# Engineering an antibody Fv against a Pseudomonas lipoprotein

The target was a lipoprotein from Pseudomonas, possibly a single domain of it: MTESKHWTATQTDTLLRVEATVTVANPGVTPLLVPSRIQDKSSNLNLDLVLEQEDGIHLAVMTDKPVVFEKDFGYPVRLVVVLHDGKAIETLRVNAQH

The starting Fv, numbered sequentially along each chain, was: VH: QVQLQESGPGLVAPSQSLSITCTVSGFSLTRHDVNWVRQPPGKGLEWLGMISSGGSTSYNSALKSRLSISKDNSKSQVFLKMNSLHTDDTARYYCARFSITSDSYWGQGTTVTVSS VL: DIVLTQSPASLSASVGETVTITCRASGNLRKRVAWYQQKQGKSPQLLVYYASILSDGVPSRFSGSGSGTQYSLKINSLQPDDFGSYYCQHNKPPWTFGGGTKLEIK

The predicted pose of the binder on its target:
């Protein structure tokens, strides 16, 4: 249902950056990556992909939109698991750089 | 690693202009917006305005006519200017980086007193 | 423009009590709400973002909740270090703040 591509996860020093392109149902949808409320593994980061619909009338045009998550961590992050509606849609190995 | 630090004049006379510099480190001004917030003594937080990563500005509508925000990406500096100061502009002034989906970062603030 | 109404404006409570602070908005915030704690003379410190996600290092006795126009910050088992001021924020431009809640020891 929700299509996504070009996932990357890179940690430079402490800064983790996760990026992707998400295909959304109309231009009024904004994808966000939000840390999941419950994190269940050490060194892993769970992110929820949330689709926010703006109010008003929007053309029914499938649109590609970028999504970015950035956060500083005081430790190496090894994996990022992306969830949508409670279901894992991507598992990303974090590329460590310095 | 992300840090913001304000530098301002301390004491300024009424009717003059206020200039404050926010110096940032640990992130690029070409990727993140920077916000200005003030807090009068004993009172709440008031958003003043912001400059986007792309250089667009927006301002608190009540203060818009007196505010100007600019930046120098290469120096990692953001500038706040406020004209026509009044004594009730006395406040602690902060720069901050906000995020919808992760942590926010604040400078320690700089106190500006507007007094004769 | 979104208006945030924070209540109560002040609150007295004892160590060990549970308190709830509310933030009501004039429009739908879509969970774009942050909560801050501020000690006298210090910068605000983020407690909660996206309505319910705890910032790193924040004790689990803090929790945020809500949707739409109404949001809450709950503090279970108050500790001496929890007394201070609390602010909600619409976490979207123009980043409007609530009026604050001063939490004092009884």
């Amino acid at each position: 249902m929700t299509e996504s591509k070009h996932w990357t996860a890179t940690q430079t020093d402490t800064l983790l950056r996760v990026e992707a392109t998400v295909t959304v149902a109309n231009p009024g949808v904004t994808p966000l990556l939000v840390p999941s409320r419950i994190q269940d593994k050490s060194s892993n980061l769970n992110l929820d992909l949330v689709l926010e619909q703006e109010d008003g009338i929007h053309l029914a045009v499938m649109t590609d939109k970028p999504v970015v998550f950035e956060k500083d961590f005081g430790y190496p992050v090894r994996l990022v698991v992306v969830l949508h509606d409670g279901k894992a849609i991507e598992t990303l190995r974090v590329n460590a750089q310095h | 690693q992300v840090q913001l630090q304000e530098s301002g004049p301390g004491l300024v006379a009424p009717s003059q202009s206020l200039s404050i510099t926010c110096t940032v480190s640990g992130f690029s001004l070409t990727r993140h917006d920077v916000n200005w917030v003030r807090q009068p003594p004993g009172k709440g937080l008031e958003w003043l305005g912001m400059i986007s990563s792309g250089g667009s500005t927006s301002y608190n509508s009540a203060l818009k006519s007196r505010l100007s925000i600019s930046k120098d990406n290469s120096k990692s500096q953001v500038f706040l200017k406020m004209n026509s100061l009044h004594t009730d502009d006395t406040a602690r002034y902060y720069c901050a980086r906000f995020s919808i989906t992760s942590d926010s970062y604040w400078g320690q603030g700089t106190t500006v007193t507007v007094s004769s | 423009d979104i208006v945030l109404t924070q209540s109560p404006a002040s609150l007295s409570a004892s160590v060990g009590e549970t308190v709830t602070i509310t933030c009501r908005a004039s429009g739908n915030l879509r969970k774009r709400v942050a909560w801050y704690q501020q000690k006298q003379g210090k910068s605000p410190q983020l407690l909660v973002y996206y309505a319910s996600i705890l910032s790193d290092g924040v004790p689990s006795r803090f929790s945020g909740s809500g949707s739409g126009t109404q949001y809450s910050l709950k503090i279970n088992s108050l500790q001496p270090d929890d007394f201070g001021s609390y602010y909600c924020q619409h976490n979207k431009p123009p980043w409007t703040f609530g009026g604050g809640t001063k939490l004092e020891i009884k």

Nothing was measured experimentally; all structures and binding effects were computational predictions.

## The CDR loops and the target's strands

The first mutant was heavy-chain H32->Y / light-chain P93->V. H32, in CDR-H1, hydrogen-bonded to target E70, while P93, in CDR-L3, had no lasting contact with the target. The predicted effect on binding was positive. Tyrosine kept the hydrogen bond, valine made no stable contact, and heavy-chain R31 stopped packing against target R17. These contacts did not explain the gain, and neither mutation was tested alone. Both were carried forward in the parent, the best design so far.

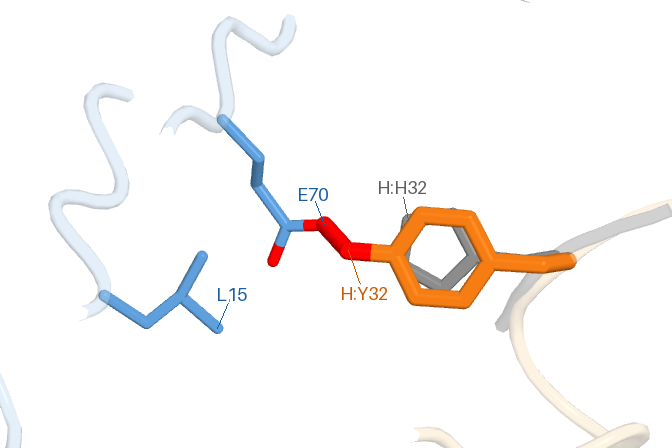
Heavy-chain H32->Y is shown near target L15 and E70, with the old side chain gray, the new one orange and target residues blue. In every panel, a dashed line is a polar contact in that particular model; the text follows the consensus of the predictions, so the two can differ.

Light-chain Y50->R / D56->P altered CDR-L2, where Y50 lay against target V34 and hydrogen-bonded to target E52, and D56 formed a salt bridge with target K71. Due to these mutations, the modelled interaction was severely undermined. No reliable complex emerged. Placing a charge beside a hydrophobic residue, removing the salt bridge or constraining the backbone with proline could each have contributed.

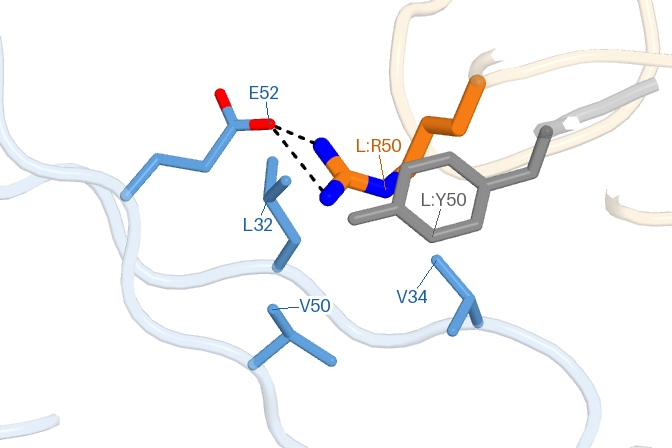
Light-chain Y50->R is shown with target L32, V34, V50 and E52.

In CDR-H3, heavy-chain T101->R / S102->L replaced a threonine resting against target L33 and V34 and a serine hydrogen-bonded to the backbone of target E70. The computed verdict was strongly detrimental. The Fv could not be placed with confidence, perhaps because larger side chains did not fit so near the target's strands, and leucine lacked serine's hydroxyl.

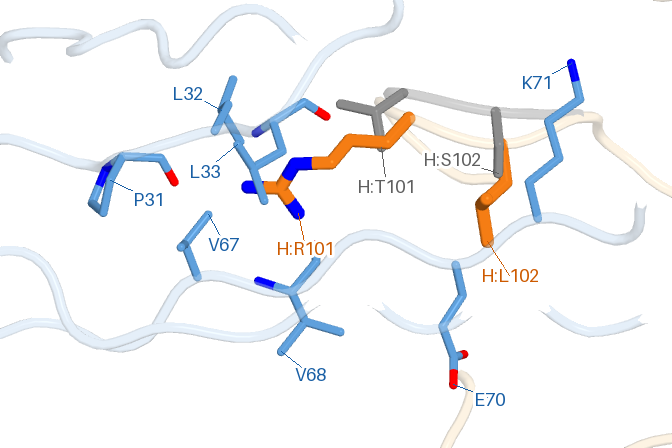
Heavy-chain T101->R / S102->L is laid onto the parent's pose, with target P31, L32, L33, V67, V68, E70 and K71.

Heavy-chain Y32->H / T101->A restored histidine where tyrosine bonded to target E70 and shortened the residue lying against target L33 and V34. The expected effect on binding was negative. Histidine held no stable contact, alanine reached only target V34, and light-chain Y50 lost its hydrogen bond to target E52. Either the reversion or the reduced packing may have been responsible.

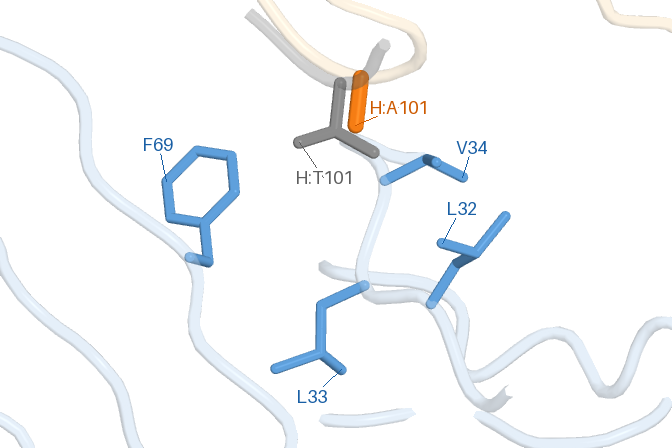
Heavy-chain T101->A is shown with target L32, L33, V34 and F69.

Light-chain I53->Y / D56->E enlarged two CDR-L2 residues: I53, which touched target P35 and R37, and D56, which paired with target K71. With these mutations, the predicted interaction was greatly weakened. Yet tyrosine spread along target V34 through R37 and hydrogen-bonded to target D48, while glutamate kept the salt bridge. Contacts also appeared elsewhere, including a salt bridge from heavy-chain D103 to target K71. This richer interface offered no explanation for the loss.

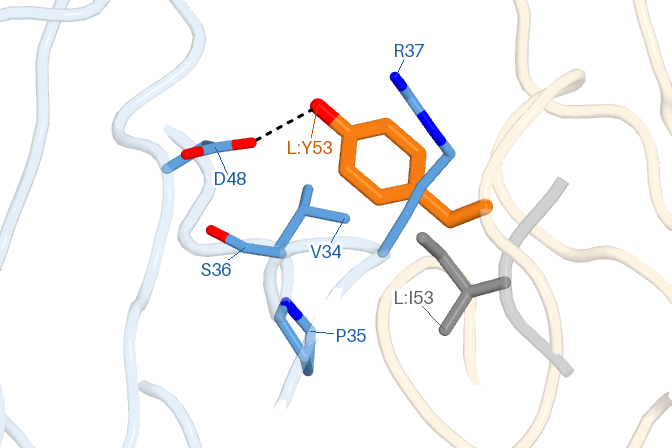
Light-chain I53->Y is shown with target V34, P35, S36, R37 and D48.

## CDR-H3 and CDR-L2

Heavy-chain D103->E / light-chain Y50->W lengthened an acid that grazed target K71 and enlarged the ring that met target V34 and E52. The mutant was predicted to be inconsequential, and the parent was retained. Glutamate remained marginal, while tryptophan covered target L32 and V34 without the hydrogen bond to target E52. Another aromatic ring could apparently serve this hydrophobic patch.

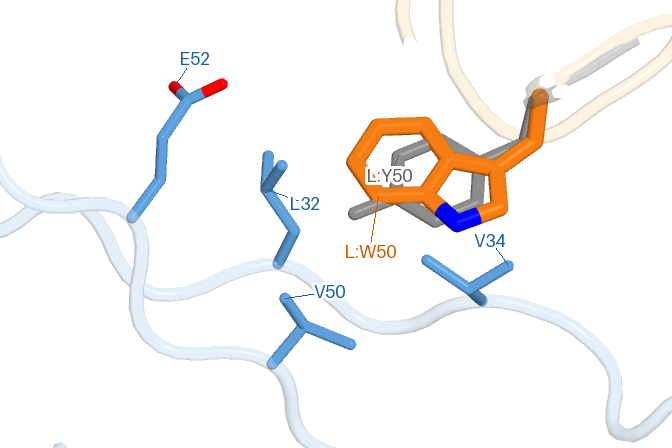
Light-chain Y50->W is shown with target L32, V34, V50 and E52.

Light-chain L29->V / S52->D changed a CDR-L1 leucine with no persistent target contact and a CDR-L2 serine just within reach of target R37. The computed effect on binding was neutral, and neither mutation was kept. Valine stayed out of contact, whereas aspartate packed against target R37 and formed a salt bridge with it. The cost of stripping water from the charges may have offset their attraction.

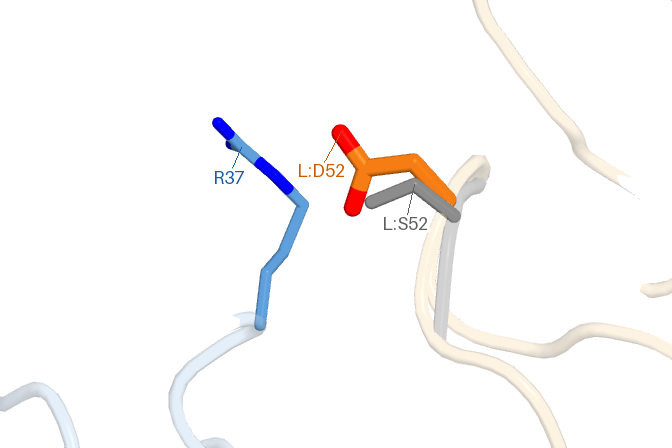
Light-chain S52->D is shown with target R37.

Heavy-chain I100->V trimmed a CDR-H3 residue that only brushed target L32. Due to this mutation, the predicted interaction was reinforced, and the mutant became the parent. Valine's contact was just as slight, and light-chain Y50 lost its hydrogen bond to target E52, suggesting that this bond was dispensable. The gain belonged to a single mutation, although the contacts did not reveal its cause.

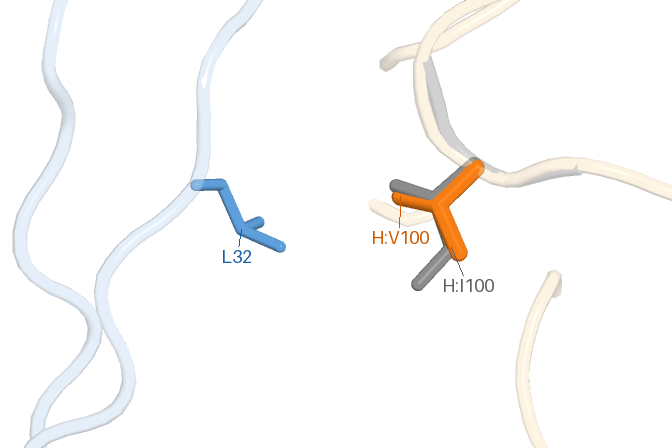
Heavy-chain I100->V is shown with target L32.

Light-chain S52->T added a methyl group to the serine in glancing contact with target R37. The prediction rated it inconsequential, and serine stayed. Threonine engaged the arginine no more closely, as might be expected at a tolerant edge of the interface.

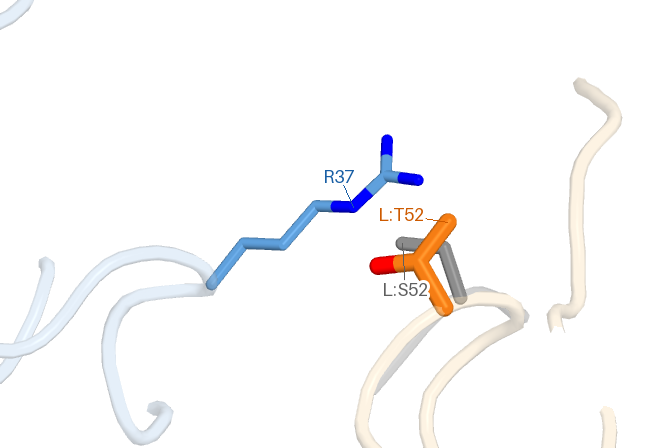
Light-chain S52->T is shown with target R37.

Heavy-chain T101->V / D103->G replaced the threonine, now lying along target L32, L33 and V34, and the aspartate grazing target K71. The modelled effect on binding was strongly negative. Valine touched only target V34, glycine had no lasting contact, and light-chain R30 no longer packed against target E52. Valine resembles threonine in shape, so the missing hydroxyl may have mattered, but glycine could also have loosened the loop.

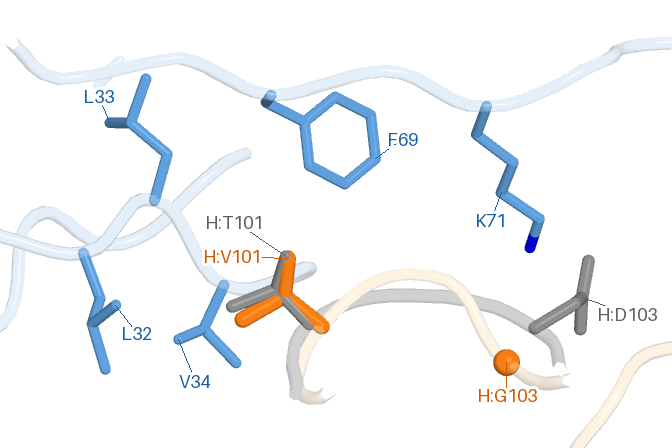
Heavy-chain T101->V / D103->G is shown with target L32, L33, V34, F69 and K71.

## The light-chain face

Light-chain N28->R placed a long, positive side chain in CDR-L1, where asparagine scarcely reached target D55. The predicted interaction was essentially undisturbed by this mutation, which was not retained. Arginine formed a salt bridge with target D55, but light-chain R30 lost its packing against target E52, so gain and loss may have cancelled.

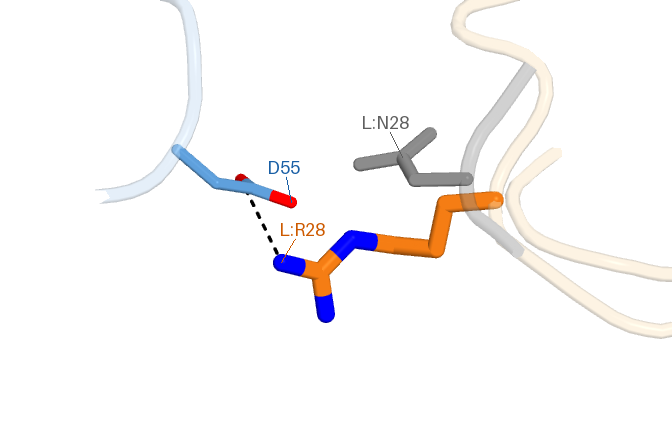
Light-chain N28->R is shown with target D55.

Light-chain Y49->N removed a framework ring that rested on target P35. The computed verdict was inconsequential, leaving the parent unchanged. Asparagine made no stable contact, while heavy-chain T101 gained a hydrogen bond to the backbone of target L33. Possibly the ring contributed little, or the new bond compensated for it.

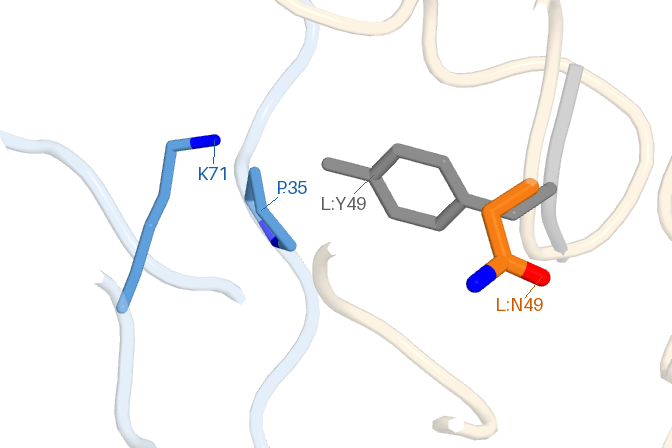
Light-chain Y49->N is shown with target P35 and K71.

Light-chain Y50->I replaced the neighbouring ring, which in this parent covered target L32, V34 and V50. The predicted effect on binding was strongly negative. No dependable binding orientation was found. Since this mutation stood alone, hydrophobicity by itself seemed insufficient here; the patch probably needed the broad, flat surface shared by tyrosine and tryptophan.

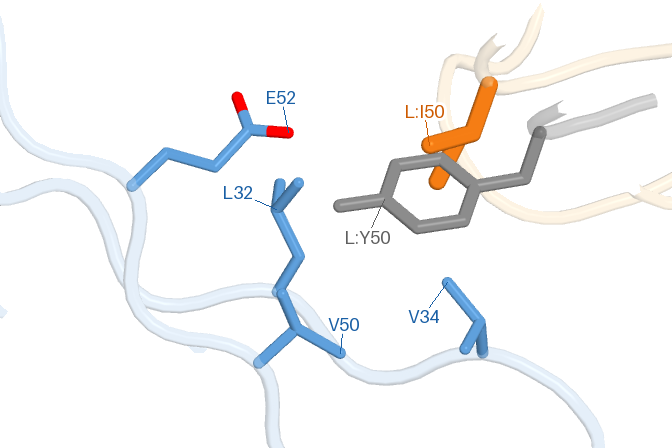
Light-chain Y50->I is shown with target L32, V34, V50 and E52.

Light-chain R32->K / Y50->L exchanged that same ring for leucine and altered the CDR-L1 arginine that formed a salt bridge with target E52. Due to the pair, the computed interaction was severely undermined. The Fv's placement was again uncertain. This fitted a need for an aromatic ring, although lysine may also have substituted poorly for arginine.

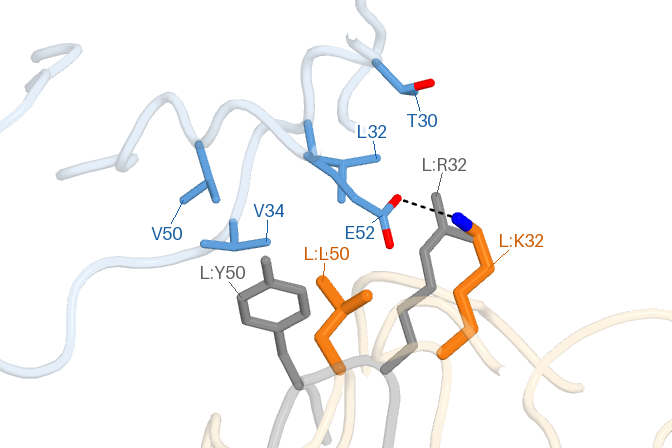
Light-chain R32->K / Y50->L is shown with target T30, L32, V34, V50 and E52.

## Around target L33, P35 and E70

Heavy-chain T101->N / light-chain R30->K changed both chains. T101 lay along target L32, L33 and V34. R30 packed against target E52, hydrogen-bonded to the backbone of target Q53 and formed a salt bridge with target D55. The mutant was predicted to be beneficial and became the parent.

Asparagine hydrogen-bonded to the backbone of target L33 and still touched target V34. Lysine kept the packing and salt bridge but not the backbone bond, and light-chain Y50 lost contact with target L32. An amide is well suited to pairing with a strand's backbone, which may explain the gain, though the lysine's share could not be separated.

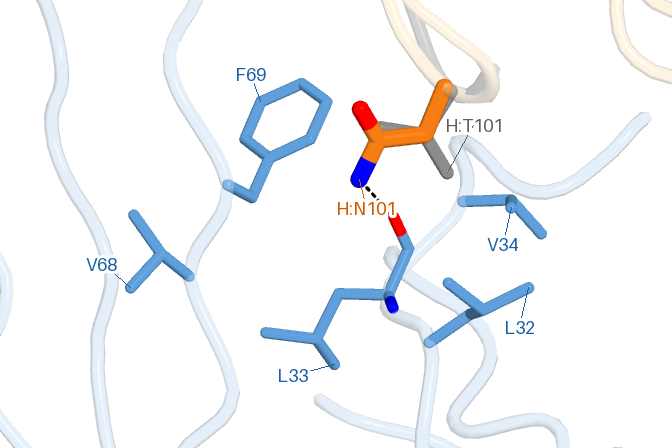
Heavy-chain T101->N is shown with target L32, L33, V34, V68 and F69.

Heavy-chain N101->I / D103->V put branched hydrophobic residues in place of the asparagine bonded to target L33 and the aspartate skimming target K71. The expected effect on binding was strongly negative. No convincing complex was obtained. Isoleucine's side chain could not supply the hydrogen bond, and either substitution might have distorted CDR-H3.

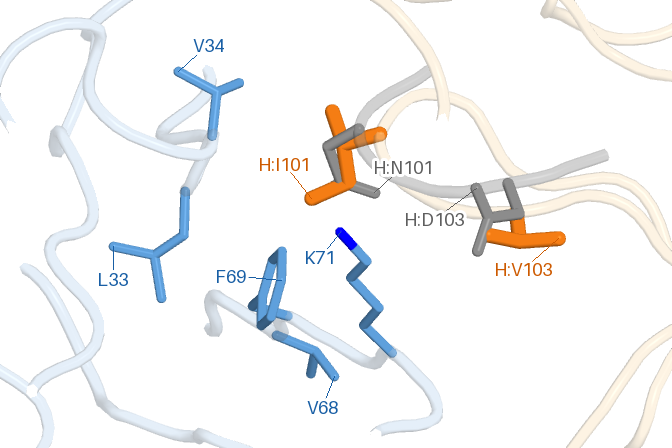
Heavy-chain N101->I / D103->V is shown with target L33, V34, V68, F69 and K71.

Heavy-chain R31->Q / S102->L changed partners of target E70. R31 formed a salt bridge with it, despite lying near the like-charged target R17, and S102 bonded to its backbone. With these mutations, the modelled interaction was greatly weakened. The Fv had no trustworthy placement, suggesting that any relief of repulsion was outweighed by lost polar contacts or by leucine's bulk.

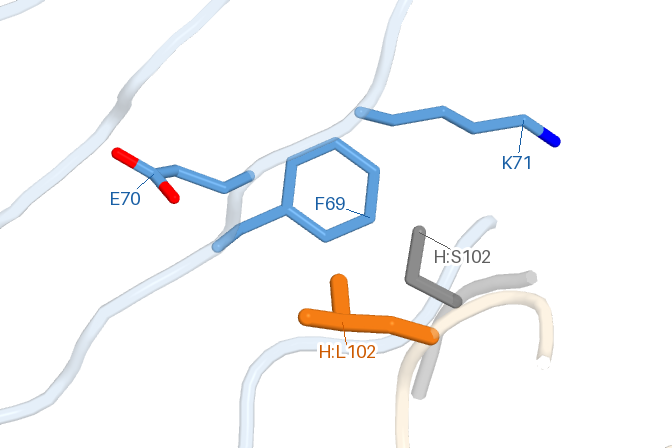
Heavy-chain S102->L is shown with target F69, E70 and K71.

Light-chain I53->N introduced a polar residue where isoleucine leaned on target P35. The computed verdict was inconsequential, and isoleucine was kept. Asparagine hydrogen-bonded to the backbone of that proline, apparently an even trade for the packing.

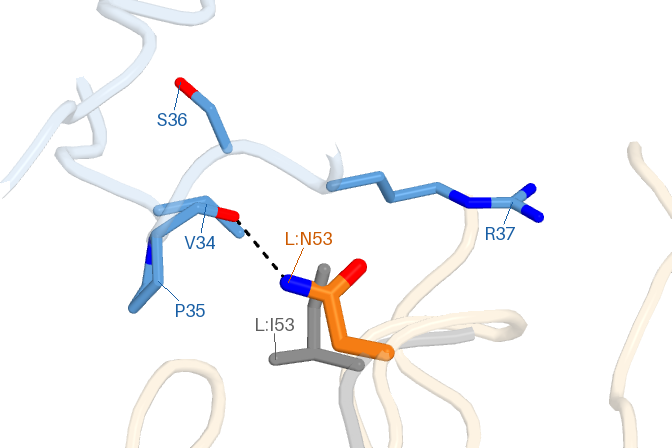
Light-chain I53->N is shown with target V34, P35, S36 and R37.

## The whole interface

The best design carried heavy-chain H32->Y / I100->V / T101->N and light-chain R30->K / P93->V. It was predicted to bind far better than the starting Fv, and its interface was modelled with confidence.

Its sequence was: VH: QVQLQESGPGLVAPSQSLSITCTVSGFSLTRYDVNWVRQPPGKGLEWLGMISSGGSTSYNSALKSRLSISKDNSKSQVFLKMNSLHTDDTARYYCARFSVNSDSYWGQGTTVTVSS VL: DIVLTQSPASLSASVGETVTITCRASGNLKKRVAWYQQKQGKSPQLLVYYASILSDGVPSRFSGSGSGTQYSLKINSLQPDDFGSYYCQHNKVPWTFGGGTKLEIK

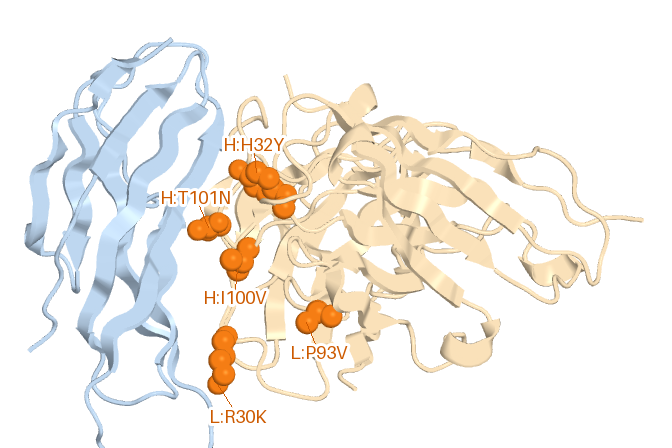
The final complex is shown with the target pale blue, the binder pale orange and side chains that differ from the start as orange spheres.

The predictions favored an aromatic ring at light-chain position 50, over target V34, and compact polar residues at heavy-chain positions 101 and 102, where asparagine and serine bonded to the backbones of target L33 and E70. Valine was preferred to isoleucine at heavy-chain position 100. Around this core, heavy-chain R31 and Y32 engaged target E70, while light-chain K30, R32 and D56 paired with the opposite charges of target D55, E52 and K71, respectively. None of these surrounding residues was varied alone.

Light-chain positions 28, 49 and 52 tolerated the substitutions tried, as did light-chain position 53 with asparagine, but added peripheral salt bridges brought no predicted gain. The clearest change to avoid was loss of the ring at light-chain position 50. On the evidence of paired mutations only, the predictions also disfavored arginine or nonpolar residues at heavy-chain position 101, leucine at heavy-chain 102, loss of the acid at heavy-chain 103, and light-chain I53->Y / D56->E.